# Side-chain swaps in a minibinder against a DUF721 domain-containing protein

The target is a DUF721 domain-containing protein from Acidimicrobiia bacterium.

Target sequence: MGLDPIGDMLTPFLERLGLARPDTAARLGTEWAELAGEPWATDTRPAGLNSGELVVEVRSAATVSVLRYRTGELLERLDEALGEGTVEVIRLRVAREPF

Starting minibinder: SPGSAAAIFQRRIAALAALQRYLDEDGRLLSDEERRERLGVADEDDTAHLARILRLLVEVVRDERGDEAAARALEDYRGLMRQIEEERARQRRQ

This is the structural model for those sequences.
């Protein structure tokens, strides 16, 4: 009874679907630049979060080559902002469509 | 492109943001009274609106992982809605 029973029902449902918590998803969608910081803020966008794997789209292959060595820094920032374990691994991908 | 990974993620974000309006900062579902106070929503049965949001999440699962995953998610959704309706009924009796 310390937690709302309906809230207790929602969390396992979202976990079974592999979905981020609603508050986490909202922050990723609206606060990406603030959460990720530079150099991620300008040339990337989040494109999926399932079971701890965050897919980050990048504008170009050249940018991927630079950013791949800095995913550990991004993960540390996201741990701080969203809580440990929310994002466990970052996967970079060149965007198929310009953004 | 409405079928791209980014477009599917945007629909996920929209559905989860809509769900968030029903939650407090701890992720707990707001009571009808709390929601009316915080959001100014008129008195009506919000269960149908919540159900619609959760069904959008099932469709996001279909778009991301295909029909088999969506069928399982749909079963989970139906069970969850039964539990939510039972809990809402209990809350109204108090």

Every structure and every effect on binding described here is predicted by computation, and none is measured.

## G27D

What is the verdict on G27D? Neutral, by prediction. The variant does about as well as its parent, meaning the best design so far, which here is the starting minibinder.

The starting design has no reliably modelled position on the target. In the variant, the aspartate replacing this loop glycine forms a salt bridge with target R21. The charges are complementary, but the pairing brings no clear gain, and the swap is not kept.

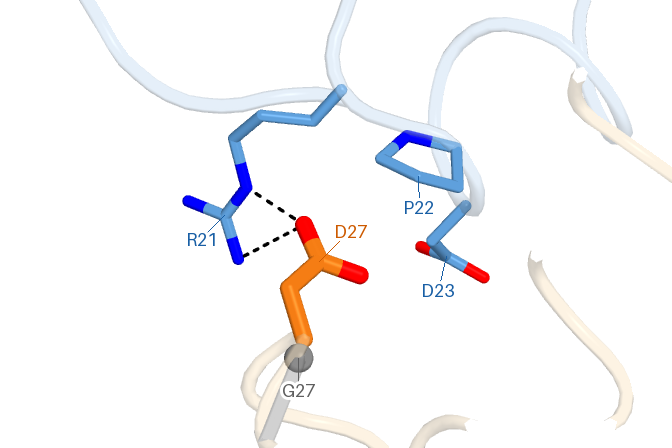
G27D beside target R21, P22 and D23, with the old side chain in gray, the new one in orange and target residues in blue. In every panel, a dashed line is a polar contact in that particular model; a bond that most other predictions lack is treated as absent in the text.

## A6Q, R12W and Y77V

Which way does binding move with A6Q, R12W and Y77V? Neither way: predicted binding stays about level.

Binder helix 1 receives a glutamine and a bulky tryptophan, while helix 4 trades an aromatic ring for a small branched side chain. Neither parent nor variant docks convincingly, so there are no contacts to compare. The parent stays.

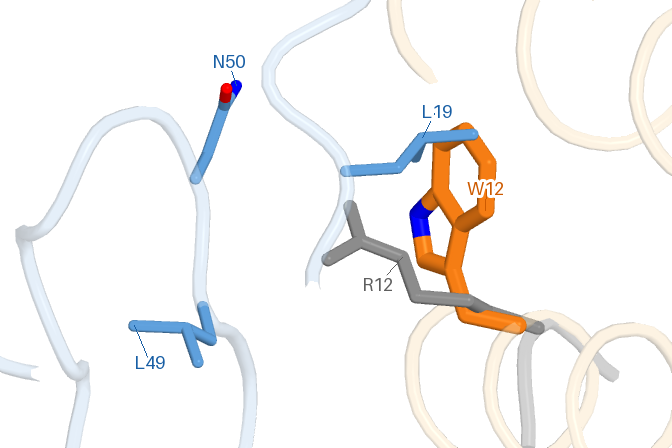
R12W with target L19, L49 and N50.

## R12Y, R28G and Q91N

Does the variant with R12Y, R28G and Q91N bind less well than the parent? Yes, it is predicted to bind less well.

The swaps remove positive charges from the binder's first helix and the following loop, and shorten an amide side chain in helix 4. With no dependable complex, contacts cannot explain the decline. All three are dropped.

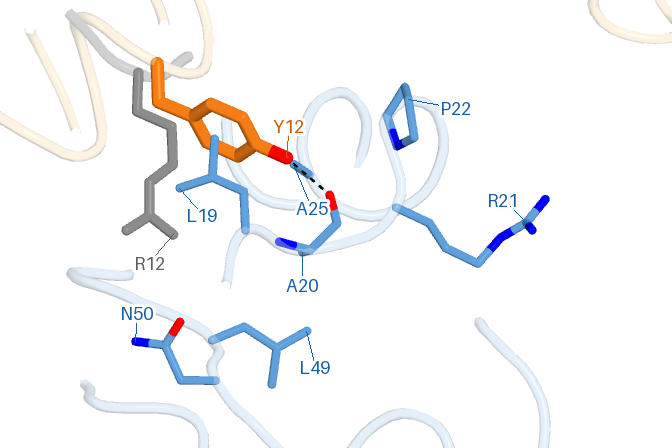
R12Y with target L19 to P22, A25, L49 and N50.

## L80A

Does L80A compromise binding relative to the parent? Yes, the prediction is that it does.

Alanine removes most of a hydrophobic side chain from binder helix 4. The leucine may support the binder's fold or offer a surface to the target, but the docking is too uncertain to tell. L80 stays.

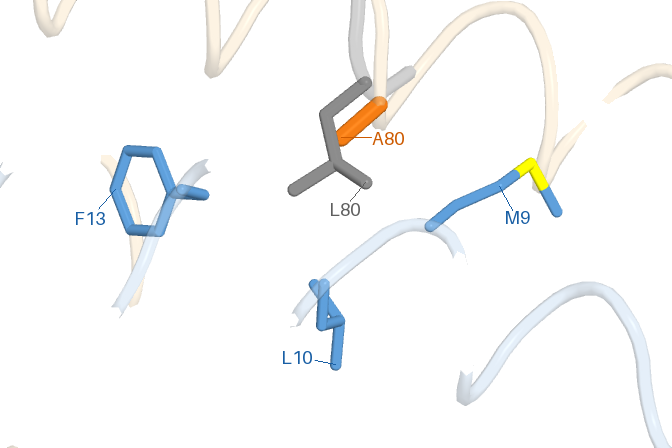
L80A with target M9, L10 and F13.

## R28H

Does R28H impair binding to the target? No, computed binding is left much as it was.

A long, positive side chain in the binder's loop becomes a shorter, mostly neutral ring. The binder still finds no clear placement, and the swap is not carried forward.

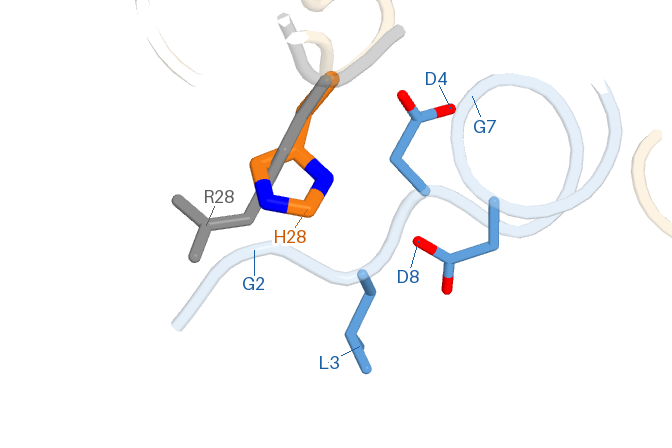
R28H with target G2, L3, D4, G7 and D8.

## R88M

What is the verdict on R88M? Neutral, as far as the prediction can tell.

Methionine puts a flexible, nonpolar side chain late in binder helix 4, where it just grazes target I6. The chemistry is compatible, but so light a touch probably buries too little surface to matter. The parent is unchanged.

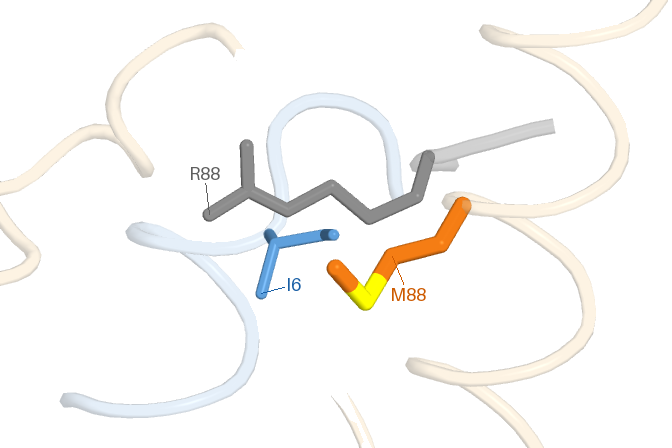
R88M with target I6.

## F9I, L16Y and A73F

In which direction do F9I, L16Y and A73F move binding? Downward: predicted binding deteriorates.

Binder helix 1 loses a ring at position 9 and gains one at 16, while helix 4 gains one at 73. No trustworthy complex emerges, and the loss cannot be assigned to any single swap. None is kept.

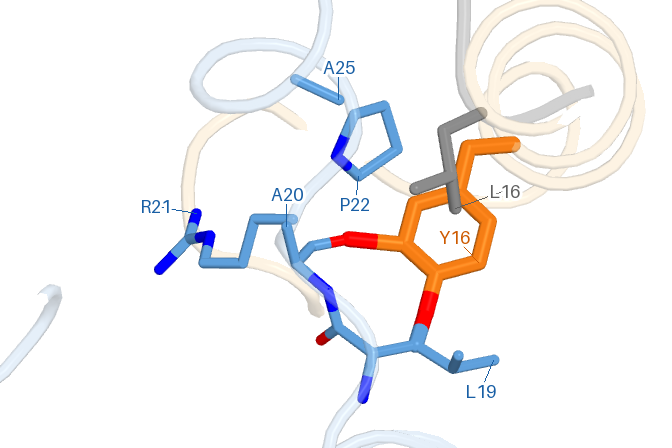
L16Y with target L19, A20, R21, P22 and A25.

## L16V, D76V and Y77V

Does the variant with L16V, D76V and Y77V bind less well than the parent? Yes, weaker binding is expected.

All three swaps put valine into binder helices. Valine branches next to the backbone and is a poor helix former, which may contribute, although no reliable contacts are available to explain the result. The starting design remains the parent.

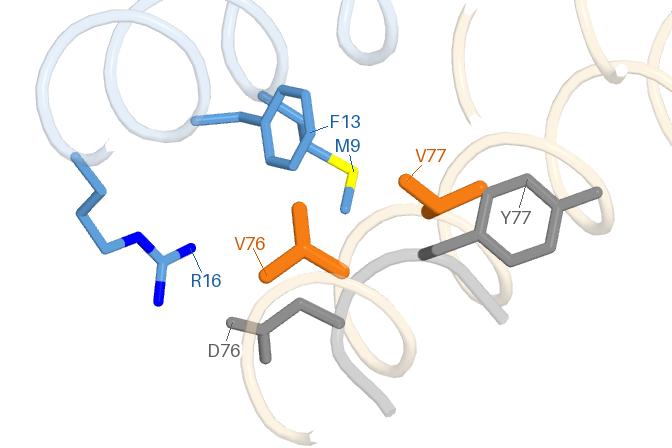
D76V and Y77V with target M9, F13 and R16, the old binder laid onto the new pose.

## Q20K

Does Q20K compromise binding relative to the parent? No, it roughly matches the parent in the prediction.

Lysine adds a positive charge to binder helix 1, but the binder's position on the target remains unresolved. Q20 is retained.

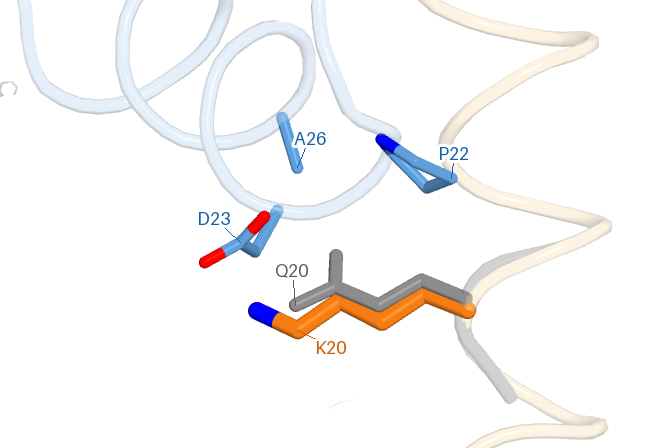
Q20K with target P22, D23 and A26.

## I13L

Does I13L impair binding to the target? No, it greatly improves predicted binding.

Where the parent has no settled placement, this variant docks with L13, on helix 1, nestled against target A25, L28 and G29. Alanine and glycine leave room on that target helix for an incoming nonpolar side chain.

Isoleucine and leucine have the same size and similar hydrophobicity, so shape is the likely difference. Leucine branches one carbon farther from the backbone, which may fit this patch better and also favors a helix. The variant becomes the parent.

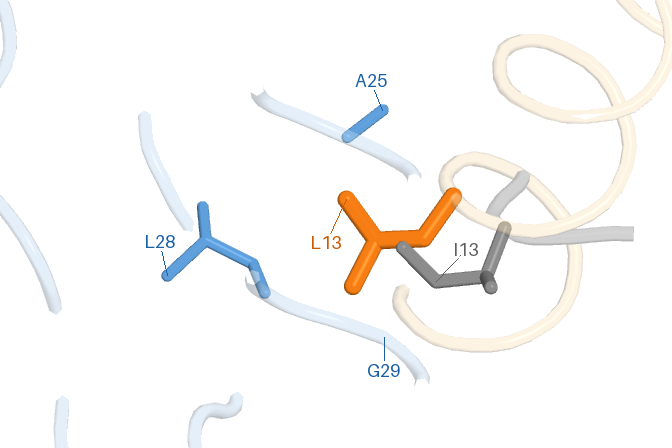
I13L with target A25, L28 and G29.

## R12Q and L29A

What is the verdict on R12Q with L29A? Beneficial, according to the prediction.

In the parent, R12 on helix 1 rests against target L19 and hydrogen-bonds to target N50 and the backbone of L49. Q12 only brushes target L19 and L49. In the binder's loop, L29 contacts target I6, whereas A29 has no lasting partner.

Both sites lose contact, yet packing appears elsewhere: binder L16 meets target L14, binder Q20 meets target D23, and binder L23 meets target G7. Smaller side chains may let the binder settle more favorably, though neither swap is tested alone. Both pass into the new parent.

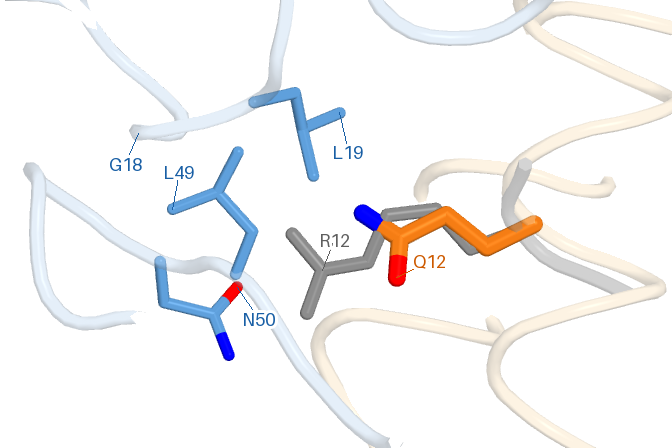
R12Q with target G18, L19, L49 and N50.

## A73L and Q91E

Which way does binding move with A73L and Q91E? Downward: modelled binding weakens.

On binder helix 4, A73 lies against target L17, and the larger leucine reaches target R16 as well. E91 loses the faint contact that Q91 has with target P5.

Elsewhere, binder R35 gains a salt bridge with target D4, but binder D32 also comes close to that same negative charge. Binder L57 replaces V61 against target L17, and binder L16 loses target L14. Repulsion and rearranged packing may outweigh the gains. Neither swap is kept.

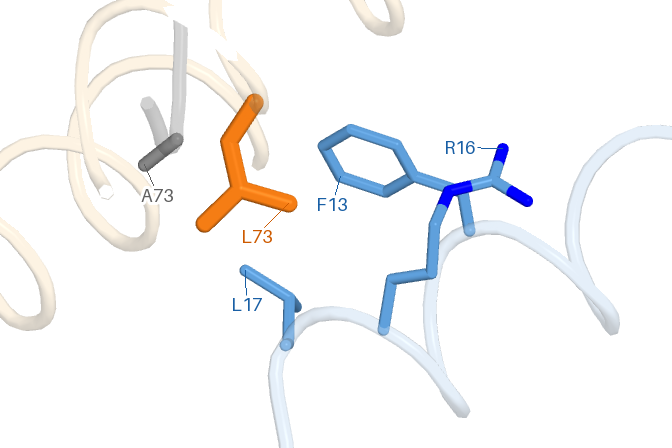
A73L with target F13, R16 and L17.

## L13Q

Does the L13Q variant bind less well than the parent? Yes, far less well in the prediction.

Binder L13 covers target A25, L28 and G29. Glutamine retains only A25, adding a hydrogen bond to its backbone. Along helix 1, binder A6, F9 and L16 lose target A47, L49 and L19 respectively, although binder L19 gains target L10.

This single swap suggests that a hydrogen bond is a poor substitute for well-fitted nonpolar packing here. Together with the isoleucine result, it points to a need for both leucine's shape and its hydrophobicity. L13 stays.

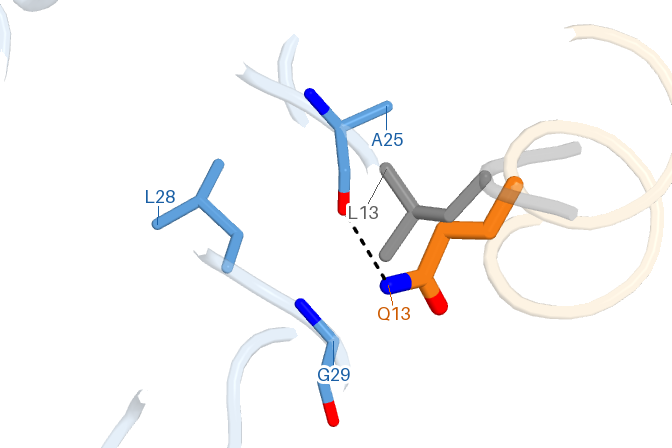
L13Q with target A25, L28 and G29.

## Y22L, L50Q and I84N

Do Y22L, L50Q and I84N compromise binding relative to the parent? Yes, predicted binding suffers severely.

Y22 on binder helix 1 lies against target I6 and L10, while L22 holds no steady contact. L50 on helix 3 only skims those residues, while Q50 presses against I6 and hydrogen-bonds to its backbone and to target D4. On helix 4, I84 packs against target I6, but N84 merely grazes target P5.

The binder shifts, gaining contacts from helices 3 and 4 while its L16 loses target L14 and L19. Reducing the nonpolar cover around target I6 is a plausible cause, but the swaps' separate effects are unknown. All are discarded.

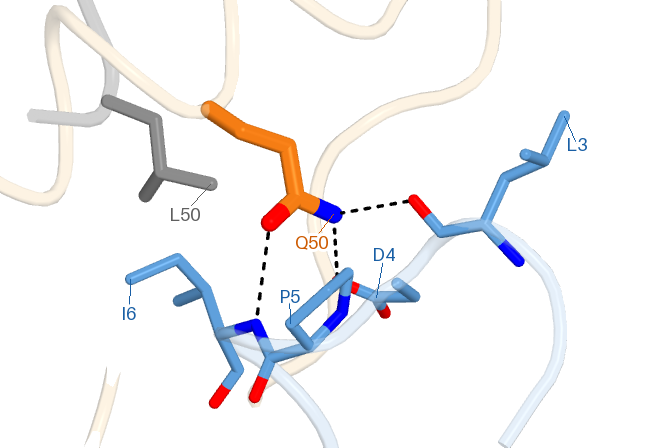
L50Q with target L3, D4, P5 and I6, the old binder laid onto the new pose.

## L16Y and E64Q

Do L16Y and E64Q impair binding to the target? Yes, computed binding is heavily impaired.

Binder L16 sits among target L14, L19, A20 and A25. Tyrosine instead lies against target P22 and A25 and hydrogen-bonds to the backbone of A20. On helix 3, E64 lightly touches target N50, and Q64 extends similarly faint contact to target L19 and A47 to L49.

The binder moves. Its N-terminal end gains hydrogen bonds to target E57 and E97, while its A6, F9 and L13 lose target A47, L49 and L28 respectively. Tyrosine may be too bulky for leucine's place. Both variants containing L16Y fare worse, though neither isolates it. The parent stands.

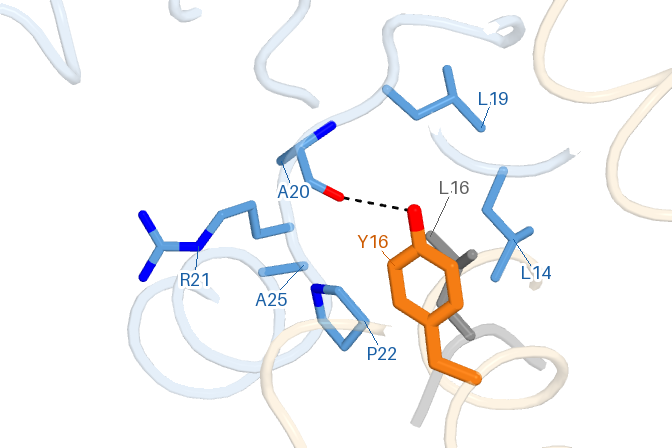
L16Y with target L14, L19 to P22 and A25.

## A29Y, H49Q and D76E

What is the verdict on A29Y, H49Q and D76E? Beneficial: stronger binding is predicted.

In the binder's loop, A29 has no steady partner, but Y29 reaches target G7 and L10. On helix 4, E76 preserves aspartate's contact with target F13 and salt bridge with R16, and its longer chain also packs against target R16 and L17. Binder position 49, on helix 3, has no lasting contact before or after.

Binder Q12 now rests on target L19, binder L23 moves from target G7 to D23, and the backbone of binder G27 hydrogen-bonds to target R21. Binder L16 and L19 lose target L14. Extra reach at positions 29 and 76 plausibly explains the gain, but the credit cannot be divided. All three swaps enter the parent.

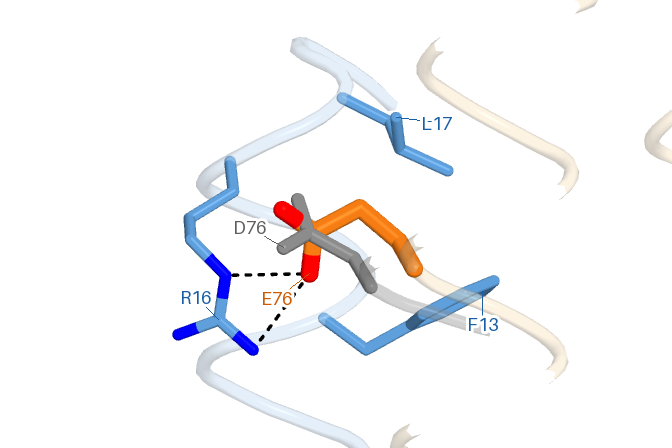
D76E with target F13, R16 and L17.

## F9L, Q12K and L57M

In which direction do F9L, Q12K and L57M move binding? Sharply downward, by prediction.

In the parent, F9 on helix 1 spans target strand residues P46 to L49, Q12 contacts target L19, and L57 on helix 3 has no steady target contact. The variant no longer docks reliably. Losing the broad ring against the strand is one possible cause, but the added charge or altered packing within the binder could also matter. The swaps are dropped.

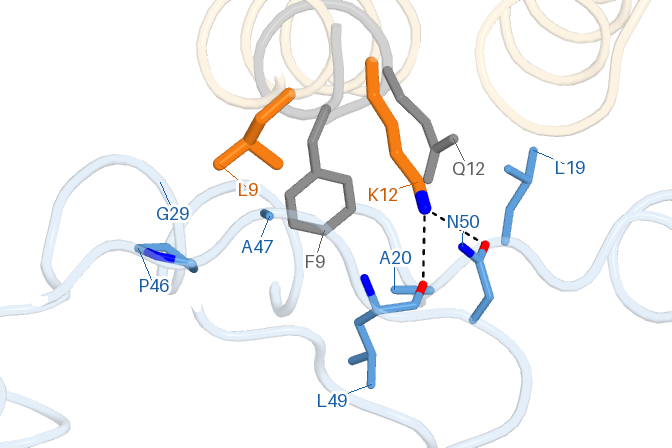
F9L and Q12K with target L19, A20, G29, P46, A47, L49 and N50.

## The resulting design and what the target favors

The best design overall comes from the A29Y, H49Q and D76E variant. Relative to the start, it carries R12Q, I13L, L29Y, H49Q and D76E. Its predicted binding is far better, and its interface is modelled with confidence.

Final sequence: SPGSAAAIFQRQLAALAALQRYLDEDGRYLSDEERRERLGVADEDDTAQLARILRLLVEVVRDERGDEAAARALEEYRGLMRQIEEERARQRRQ

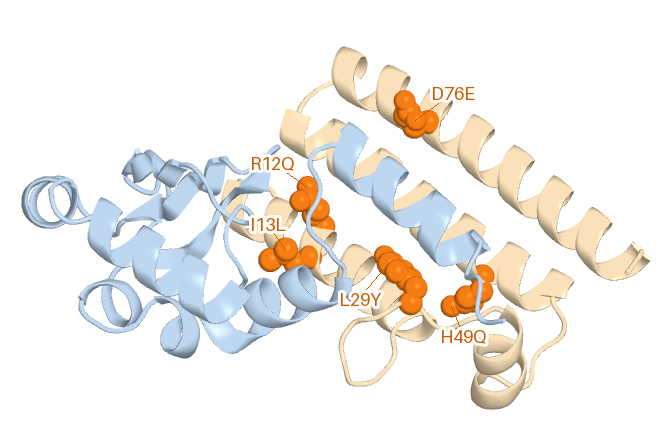
The whole final complex, with the target in pale blue, the binder in pale orange and side chains that differ from the start as orange spheres.

The predictions most clearly favor leucine at binder position 13, against target A25, L28 and G29. Both isoleucine and glutamine do far worse there. Less certainly, since the evidence comes from combined swaps, they favor keeping aromatic F9 against the target strand, leucine at 16 against target L19 and A25, and uncharged glutamine at 12.

Along the target helix from P5 to L17, the favored design offers mostly nonpolar cover: binder Y22 and I84 on target I6, binder Y29 on target G7 and L10, binder L80 on target M9 and F13, and the binder's small A73 on target L17. Binder E76 combines packing with a salt bridge to target R16.

The predictions argue against trimming binder L80 to alanine and, more tentatively, against extra bulk at 16 or 73, polar replacements around target I6, and an acidic side chain near target D4. Across these variants, they favor keeping well-fitted nonpolar packing over trading it for new hydrogen bonds.